Tuning a nanobody against an rRNA dimethyltransferase

The starting design is a 124-residue nanobody (VHH) that rests its CDR loops and part of its framework against a largely helical, lysine-rich surface. Its target is the SSU rRNA (adenine(1518)-N(6)/adenine(1519)-N(6))-dimethyltransferase of Candidatus Karelsulcia muelleri. All structures and outcomes here are computed predictions, so real binding may differ.

Target sequence: MKYAKKLGQNFLIDNNIAKKIVNALYYKKNKKSLNVLEVGAGNGILTKYLLKSKLLLIELDTLYVNILRAKFPSLKERIINLDIIKFNPLHFNLTNFILLGNFPYSVSSQILFYLLKYKEFITECVGMFPKKVADRIVNKKKRKKNISVLTILIKTYFQTKYLFTVSNSVFSPQPKIKSSVIKITRKKNISINYIILKKIVKTAFSQRRKQIKNSLNKILFDNEFISNPIFNKRVEQLSIVDFTNISRKVIKFE

Starting nanobody: EVQLVESGGGVVQPGRSLRLSCAASGFTYDYYLDHWVRQAPGKGLEWIGNIDDGGTTIYNPSLKSLVTISRDDSTNTLYLQMNSLRAEDTAIYYCARDGIRTDSDGNAHIEDSWGKGTLVTVSS

Backbone model:
């Protein structure tokens, strides 16, 4: 991702909204025991309410890294100048942590991919997204246009919950669109193989106008299973449970 | 346009070692993660492990002592080294790559590519 595309951020300036976001974190009951990775800390409005946690900051913009180090001297070496997608939590022995941040359009898909890449280590994410992106991730109204490969994968491994919408007036500069805060919490006891599920979902979406029986015709399923009515549906008509059932029944990829 | 081609499968005696290769071409991903997956006869698909674009590996705990995943960036080739092979390691072995591609509008898309697999038969 080029720096120029990532540097057009709108910064939260309202302390009450900042407190509300931080208070949504599960760790509030157990502050000392949890690692928090804050992404895109900017001028540190969320950061100042996180200082009692085991905090790491990831900030791409060198200008804001310098501002943060001056503002929070006690965090000096815990403020990392890096693109989040390049951050390997294993280098810091982070095997159980919370992700938090403000995620504009330019980084939203990277954050979701990061959650999937490190789903074994990230217990929850509280993020502020553009409202349309948050609506696609949560998809509370179950709209077909909001169903995508990435959102199905996220919702397989994580519970998604809409928390609140944030007025554009609490940002500087003021964006033209509203933002929403959502919570993404890792589900327990998910045994579905990620890469196999992704293959199924991606294949189905590549031919989204076709019925599943036609879009998945290169994948071998047991004959009894392919007579299931689910195979007469199109990809947008399938639930998460439908996809996980299909992924468990794969015999062979052709 | 991403293509993955596995090679190196065949018949091998128990106790021997084998290295599988996965040649990758046509890549435009910004970030990616490579996987090895296998399917033994009559069994479901089993994830072996992965390696990210920085070389960090994660393995299926049940296979961790038996396998090593590596990558040669100069040839864009993914490897699976298997040691002390057993009859239960007989399977079709697949490589897969998932990643993010940013389009001309700046939108990121999650992508994947799979090879067609290579058969490894472990028998006396």

Residues are numbered sequentially along each chain, not by an antibody scheme. The nanobody's framework residues Leu45 and Trp114 cover a hydrophobic patch that includes target Ile195, Ile196 and Phe253. CDR3 lies over target Phe113, with its Asp98 and Glu111 forming salt bridges to target Lys198 and Lys202. CDR1 and CDR2 meet the region around target Ile85 and Lys117. Each variant is made from the current lead, the best design so far.

1. What happens when CDR3 takes Asp98→Phe and Gly99→Leu? Asp98 pairs with target Lys198, hydrogen-bonds to Tyr194 and touches Phe113 and Ile195, while the nanobody's Gly99 only grazes target Phe113 and Lys198. Predicted binding is much weaker, and the starting design remains the lead. The variant cannot be placed reliably on the target, so there are no new contacts to read. Losing a well-paired charge and adding bulk beside it could each contribute.

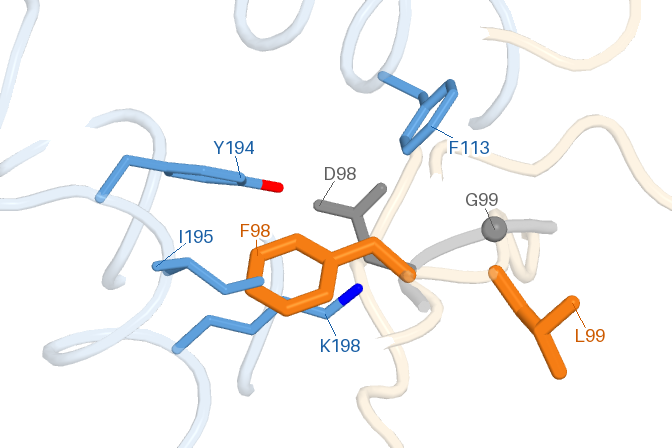
Asp98→Phe and Gly99→Leu are overlaid on the earlier pose, with old side chains gray, new ones orange, and target Phe113, Tyr194, Ile195 and Lys198 blue. Only one of the repeated predictions is pictured each time, with dashes for its possible hydrogen bonds; the text follows the consensus of the predictions, so the two can differ.

2. Leu33 in CDR1 rests against target Lys117, so what does Leu33→Asp do? The mutation is predicted to be beneficial, and this variant becomes the current lead. Asp33 keeps the contact and adds a salt bridge to the same lysine. Elsewhere, nanobody Ile92 now meets target Lys252, and nanobody Ile100 reaches target Ile85. Leucine can lie along a lysine's hydrocarbon stem, but aspartate also complements its charged tip, which probably explains the gain.

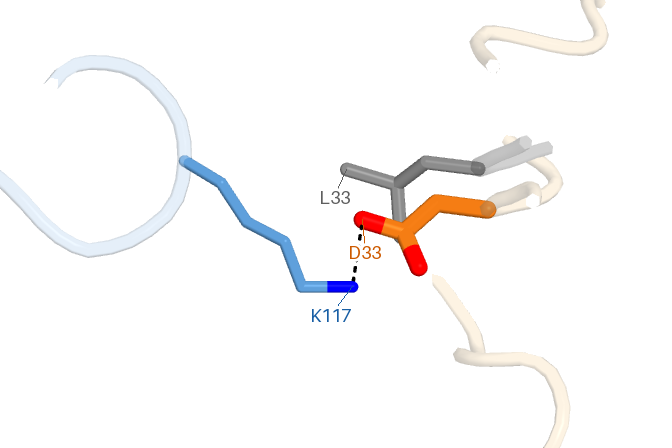
Leu33→Asp is shown beside target Lys117.

3. How does the lead respond to Tyr31→Gln with Gly99→Trp? Tyr31, in CDR1, lies against target Ile85, Phe113 and Lys117 and hydrogen-bonds to that lysine, whereas the glycine makes only glancing contact. The result is a large predicted loss, and neither mutation is kept. Gln31 touches target Ile85 and hydrogen-bonds to its backbone but gives up the ring's other partners. Trp99 merely brushes target Lys198, and nanobody Asp33 and Asp98 each lose some packing. Both the missing ring and the added bulk may disturb the fit around target Phe113.

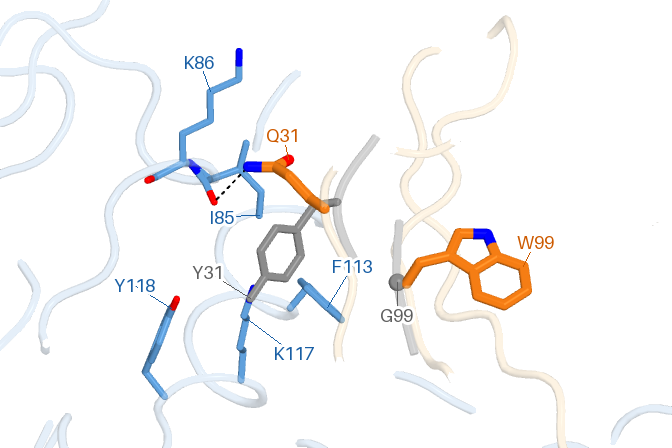
Tyr31→Gln and Gly99→Trp appear with target Ile85, Lys86, Phe113, Lys117 and Tyr118.

4. What about Tyr31→Val together with Ile110→Trp? The tyrosine spans target Ile85, Phe113 and Lys117, while Ile110 in CDR3 touches target Phe113 and Lys198 and hydrogen-bonds through its backbone to Lys202. Predicted affinity decreases, so the lead stands. Val31 retains only target Ile85. Trp110 reaches further than isoleucine, adding target Leu116, Leu150, Leu153 and Tyr194, but nanobody Glu111 loses its backbone hydrogen bond to target Lys198. The wider hydrophobic contact apparently does not repay what the pair gives up.

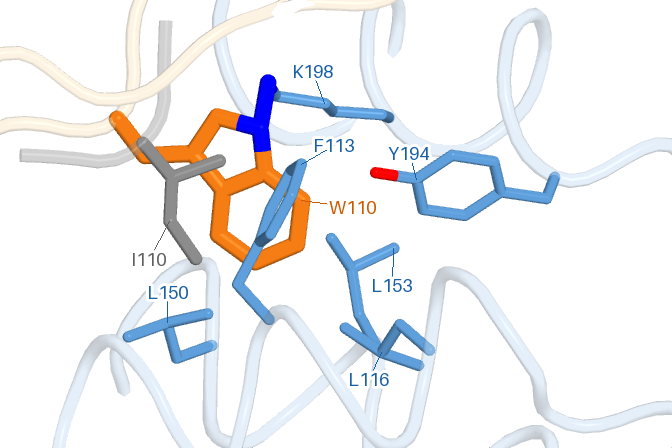
Ile110→Trp is drawn among target Phe113, Leu116, Leu150, Leu153, Tyr194 and Lys198.

5. Asp53 in CDR2 only skims target Lys86, much as nanobody Gly99 skims target Phe113 and Lys198, so what follows from Asp53→Lys and Gly99→Val? This variant is expected to be a much weaker binder and is set aside. Neither new residue holds a lasting contact, and nanobody Asp98 and Ile100 lose their packing against target Phe113 and Gln110, respectively. Valine may distort CDR3, and an extra positive charge may be unwelcome near the target's lysines.

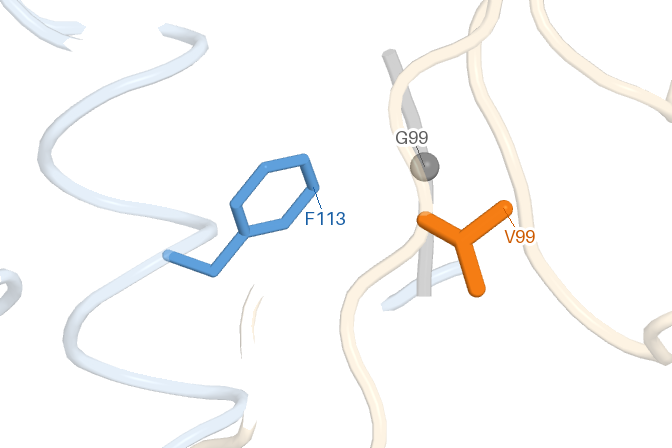
Gly99→Val is shown near target Phe113.

6. How do Ile100→Gly and Arg101→Tyr fare in CDR3? Ile100 nestles against target Ile85, Gln110 and Phe113, while the arginine has no consistent partner. The pair is predicted to be strongly deleterious and is dropped. Neither replacement engages the target steadily. The simplest reading is that glycine removes useful hydrophobic packing and tyrosine supplies none in return, although their effects are not separated.

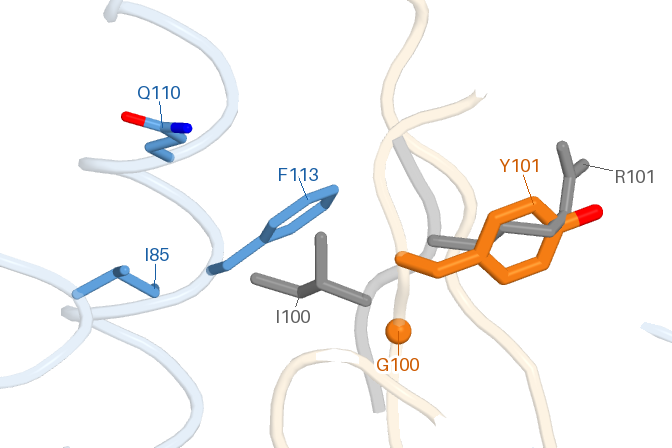
Ile100→Gly and Arg101→Tyr appear with target Ile85, Gln110 and Phe113.

7. What if two CDR3 alanines grow, through Ala96→Ile and Ala108→Asn? The first hardly reaches target Ile195, and the second sits against target Gln110. Predicted binding is weaker, leaving the lead unchanged. Ile96 does settle against target Ile195, but Asn108 only grazes target Ser106 and Ser109, and framework Trp114 loses contact with target Ile196. The new packing may come at the expense of packing already in place.

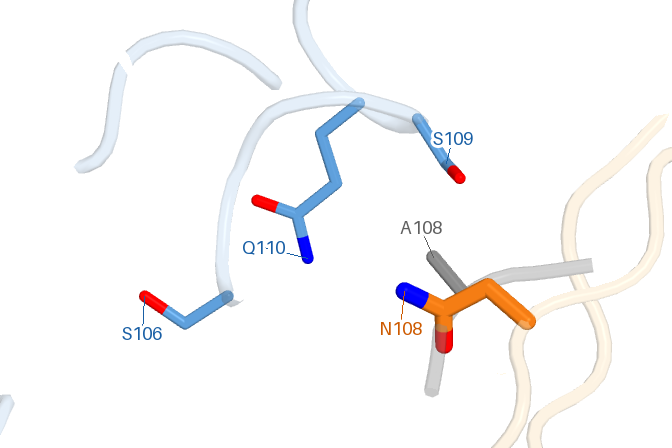
Ala108→Asn is drawn with target Ser106, Ser109 and Gln110.

8. Which way do Tyr31→Leu and Thr56→Pro move the design? Tyr31 contacts target Ile85, Phe113 and Lys117, and Thr56 in CDR2 hydrogen-bonds to target Asn88 and His91. Predicted affinity decreases sharply, and both mutations are discarded. Leu31 keeps the hydrophobic partners but loses the lysine, while Pro56 leans on target Leu90. Neither side chain can hydrogen-bond, a plausible cost that a new bond from nanobody Asp52 to target Tyr118 seems not to cover.

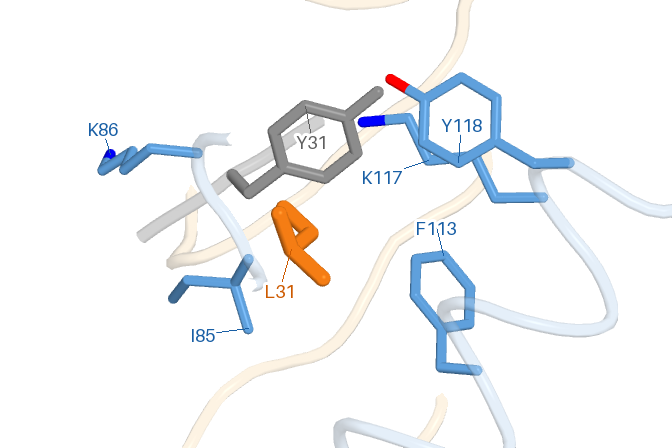
Tyr31→Leu is shown with target Ile85, Lys86, Phe113, Lys117 and Tyr118.

9. What does Gly99→Ala do alone, adding just a methyl group where the nanobody brushes target Phe113 and Lys198? It brings a large predicted loss, so glycine stays. Ala99 still grazes target Lys198, and nanobody Ile92 parts from target Lys252, changes too modest to explain the result. The loop may need glycine's small size or its unusual backbone angles. Either would fit the predicted losses in the variants carrying leucine, tryptophan or valine here.

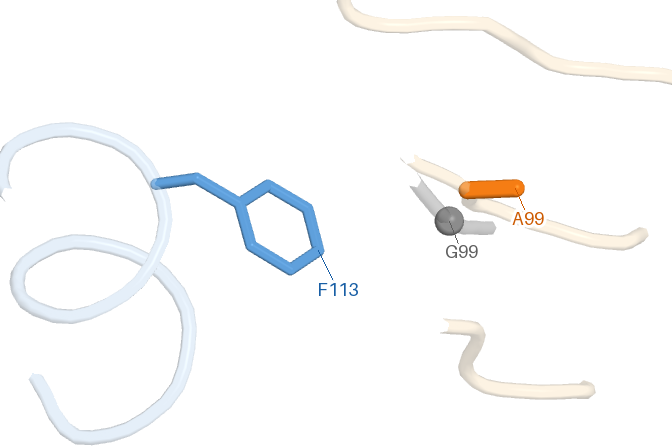
Gly99→Ala appears beside target Phe113.

10. What comes of combining Tyr31→Asp with Asp112→Thr? The tyrosine lies across target Ile85, Phe113 and Lys117, while Asp112 in CDR3 touches target Lys198 and forms a salt bridge with Lys202. The combination is predicted to be strongly deleterious and is not carried forward. No dependable pose emerges, so contacts cannot show why. Every variant replacing Tyr31 has a predicted loss, suggesting that its ring matters, but each also carries a second mutation.

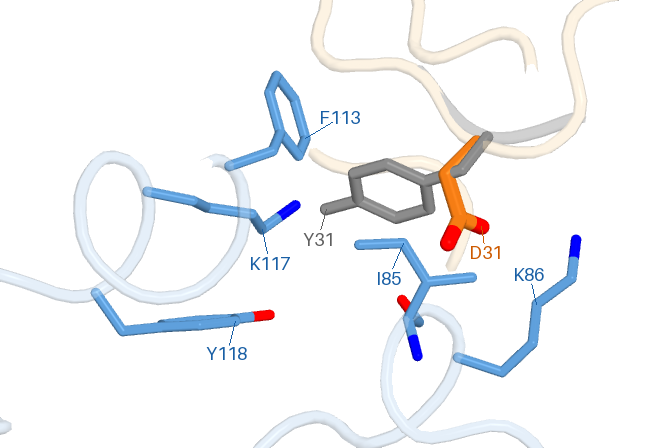
Tyr31→Asp is overlaid on the earlier pose, with target Ile85, Lys86, Phe113, Lys117 and Tyr118.

11. Ile58 in CDR2 has no regular partner and Ala108 in CDR3 rests on target Gln110, so how do Ile58→Lys and Ala108→Ser turn out? Predicted affinity increases, and both join Asp33 in the current lead. Lys58 forms a salt bridge with target Glu120, while Ser108 lightly touches target Ser109 and Gln110. Giving an idle position a charge partner is a likely source of the gain, though neither mutation is tested alone.

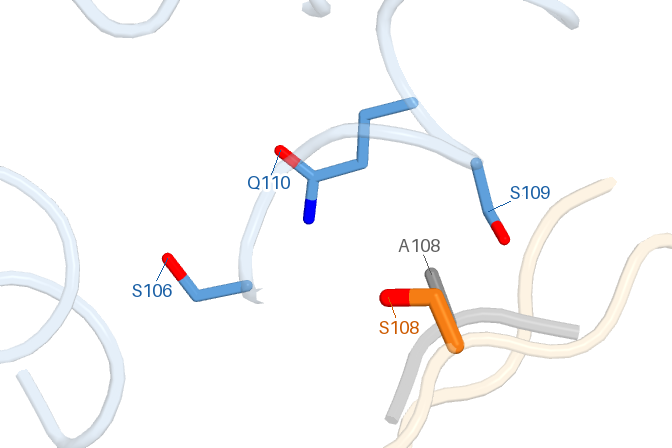
Ala108→Ser is drawn with target Ser106, Ser109 and Gln110.

12. What is the effect of Ile100→Leu with Asp112→Thr? Ile100 contacts target Ile85, Gln110 and Phe113, and nanobody Asp112 touches target Lys198 while pairing with Lys202. This variant is expected to be a stronger binder and takes over as the current lead. Leu100 keeps target Ile85 and Gln110, and Thr112 exchanges the salt bridge for a hydrogen bond to target Lys198. The framework contacts also rearrange. Nanobody Gln39 hydrogen-bonds to the backbone of target Ile219, and nanobody Leu45 rests on that isoleucine and bonds backbone to backbone with target Lys252. Some contacts with target Asn88, Ile251 and Phe253 disappear. The benefit may therefore come from how the whole nanobody sits.

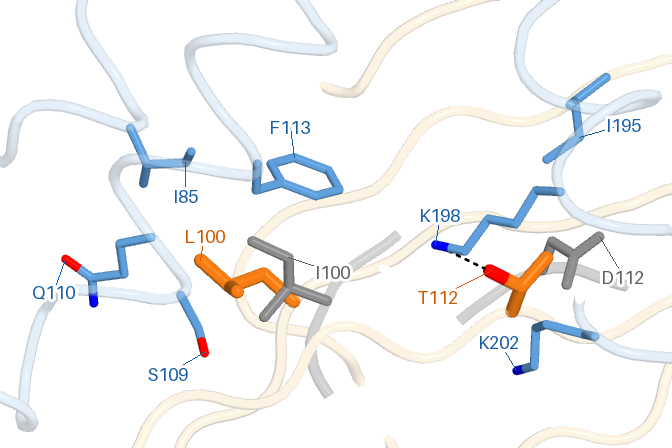
Ile100→Leu and Asp112→Thr appear with target residues including Ile85, Gln110, Phe113, Lys198 and Lys202.

13. With Leu100 against target Ile85 and Gln110, and Thr112 bonded to target Lys198, what do Leu100→Phe and the reversion Thr112→Asp bring? Predicted binding is much weaker, so the lead keeps leucine and threonine. Phe100 meets target Gln110 and Phe113 but not Ile85, and Asp112 regains its salt bridge to target Lys202. The pose shifts, and the framework trades its new contacts for the earlier ones with target Ile251 and Phe253. That reseating, perhaps encouraged by the larger ring, seems to outweigh the restored charge pair.

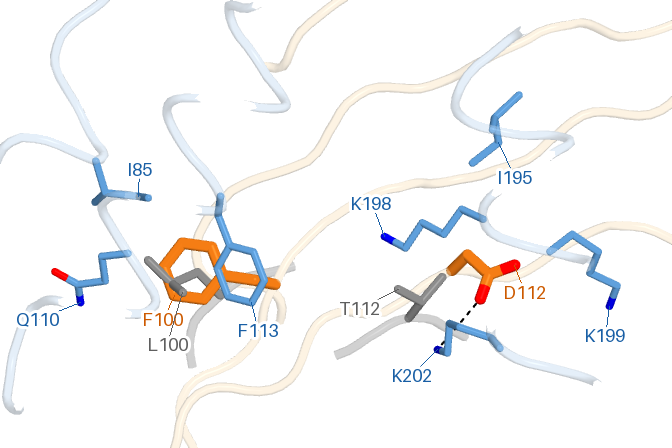
Leu100→Phe and Thr112→Asp are shown with target residues including Ile85, Gln110, Phe113, Lys198 and Lys202.

14. Nanobody Ile110 now leans on target Phe113, so what does Ile110→Val change? The mutation is predicted to be deleterious, and isoleucine is retained. Val110 still touches the same ring, but framework Gln39 loses its hydrogen bond to the backbone of target Ile219. The local contacts offer no clear explanation, though a shorter side chain may support the pose less well.

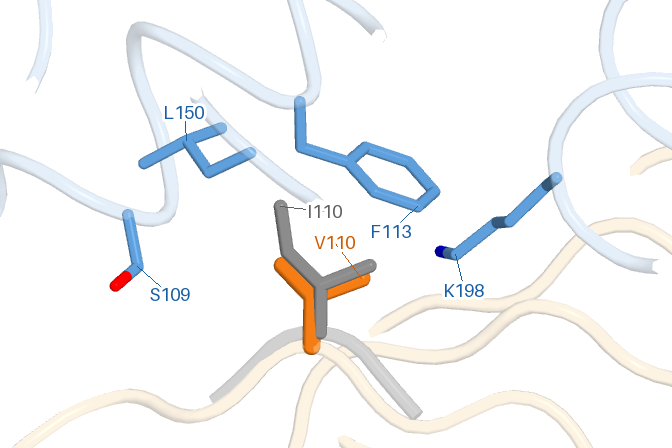
Ile110→Val is drawn with target Ser109, Phe113, Leu150 and Lys198.

The best design overall is variant 12, carrying Leu33→Asp, Ile58→Lys, Ile100→Leu, Ala108→Ser and Asp112→Thr. Its interface is modelled with confidence, and it is expected to be a much stronger binder than the starting design.

Final nanobody: EVQLVESGGGVVQPGRSLRLSCAASGFTYDYYDDHWVRQAPGKGLEWIGNIDDGGTTKYNPSLKSLVTISRDDSTNTLYLQMNSLRAEDTAIYYCARDGLRTDSDGNSHIETSWGKGTLVTVSS

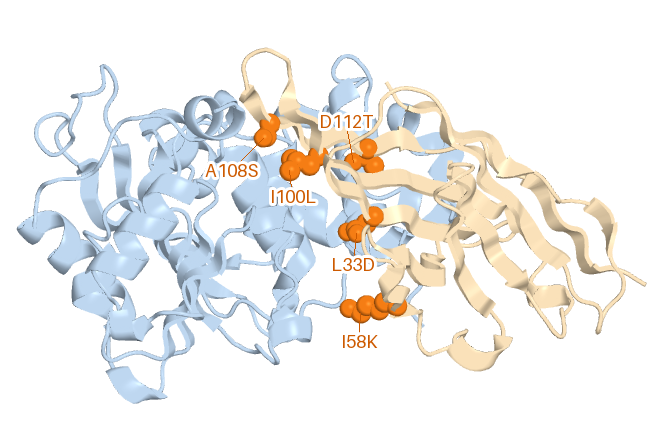
The final complex shows the target in pale blue and the nanobody in pale orange, with side chains that differ from the start as orange spheres.

Against this target, the predictions favor charges placed opposite specific partners: nanobody Asp33 and Asp52 at target Lys117, nanobody Asp98 at target Lys198, and nanobody Lys58 at target Glu120. They also favor hydrophobic cover, with Tyr31 and Leu100 on target Ile85, Ile110 on target Phe113, and framework Val37, Leu45 and Trp114 over target Ile195, Ile196 and Ile219. Small polar side chains suit nanobody positions 108 and 112 in the final pose, where they hydrogen-bond to target Gln110 and Lys198.

The predictions most clearly disfavor replacing the nanobody's Gly99, even with alanine, and they also disfavor shortening its Ile110. Paired mutations add less certain warnings against replacing its Tyr31 or Asp98, or putting glycine or phenylalanine at position 100. Overall, they favor matching the target's charges while preserving the shape of CDR3 and the fit of the framework.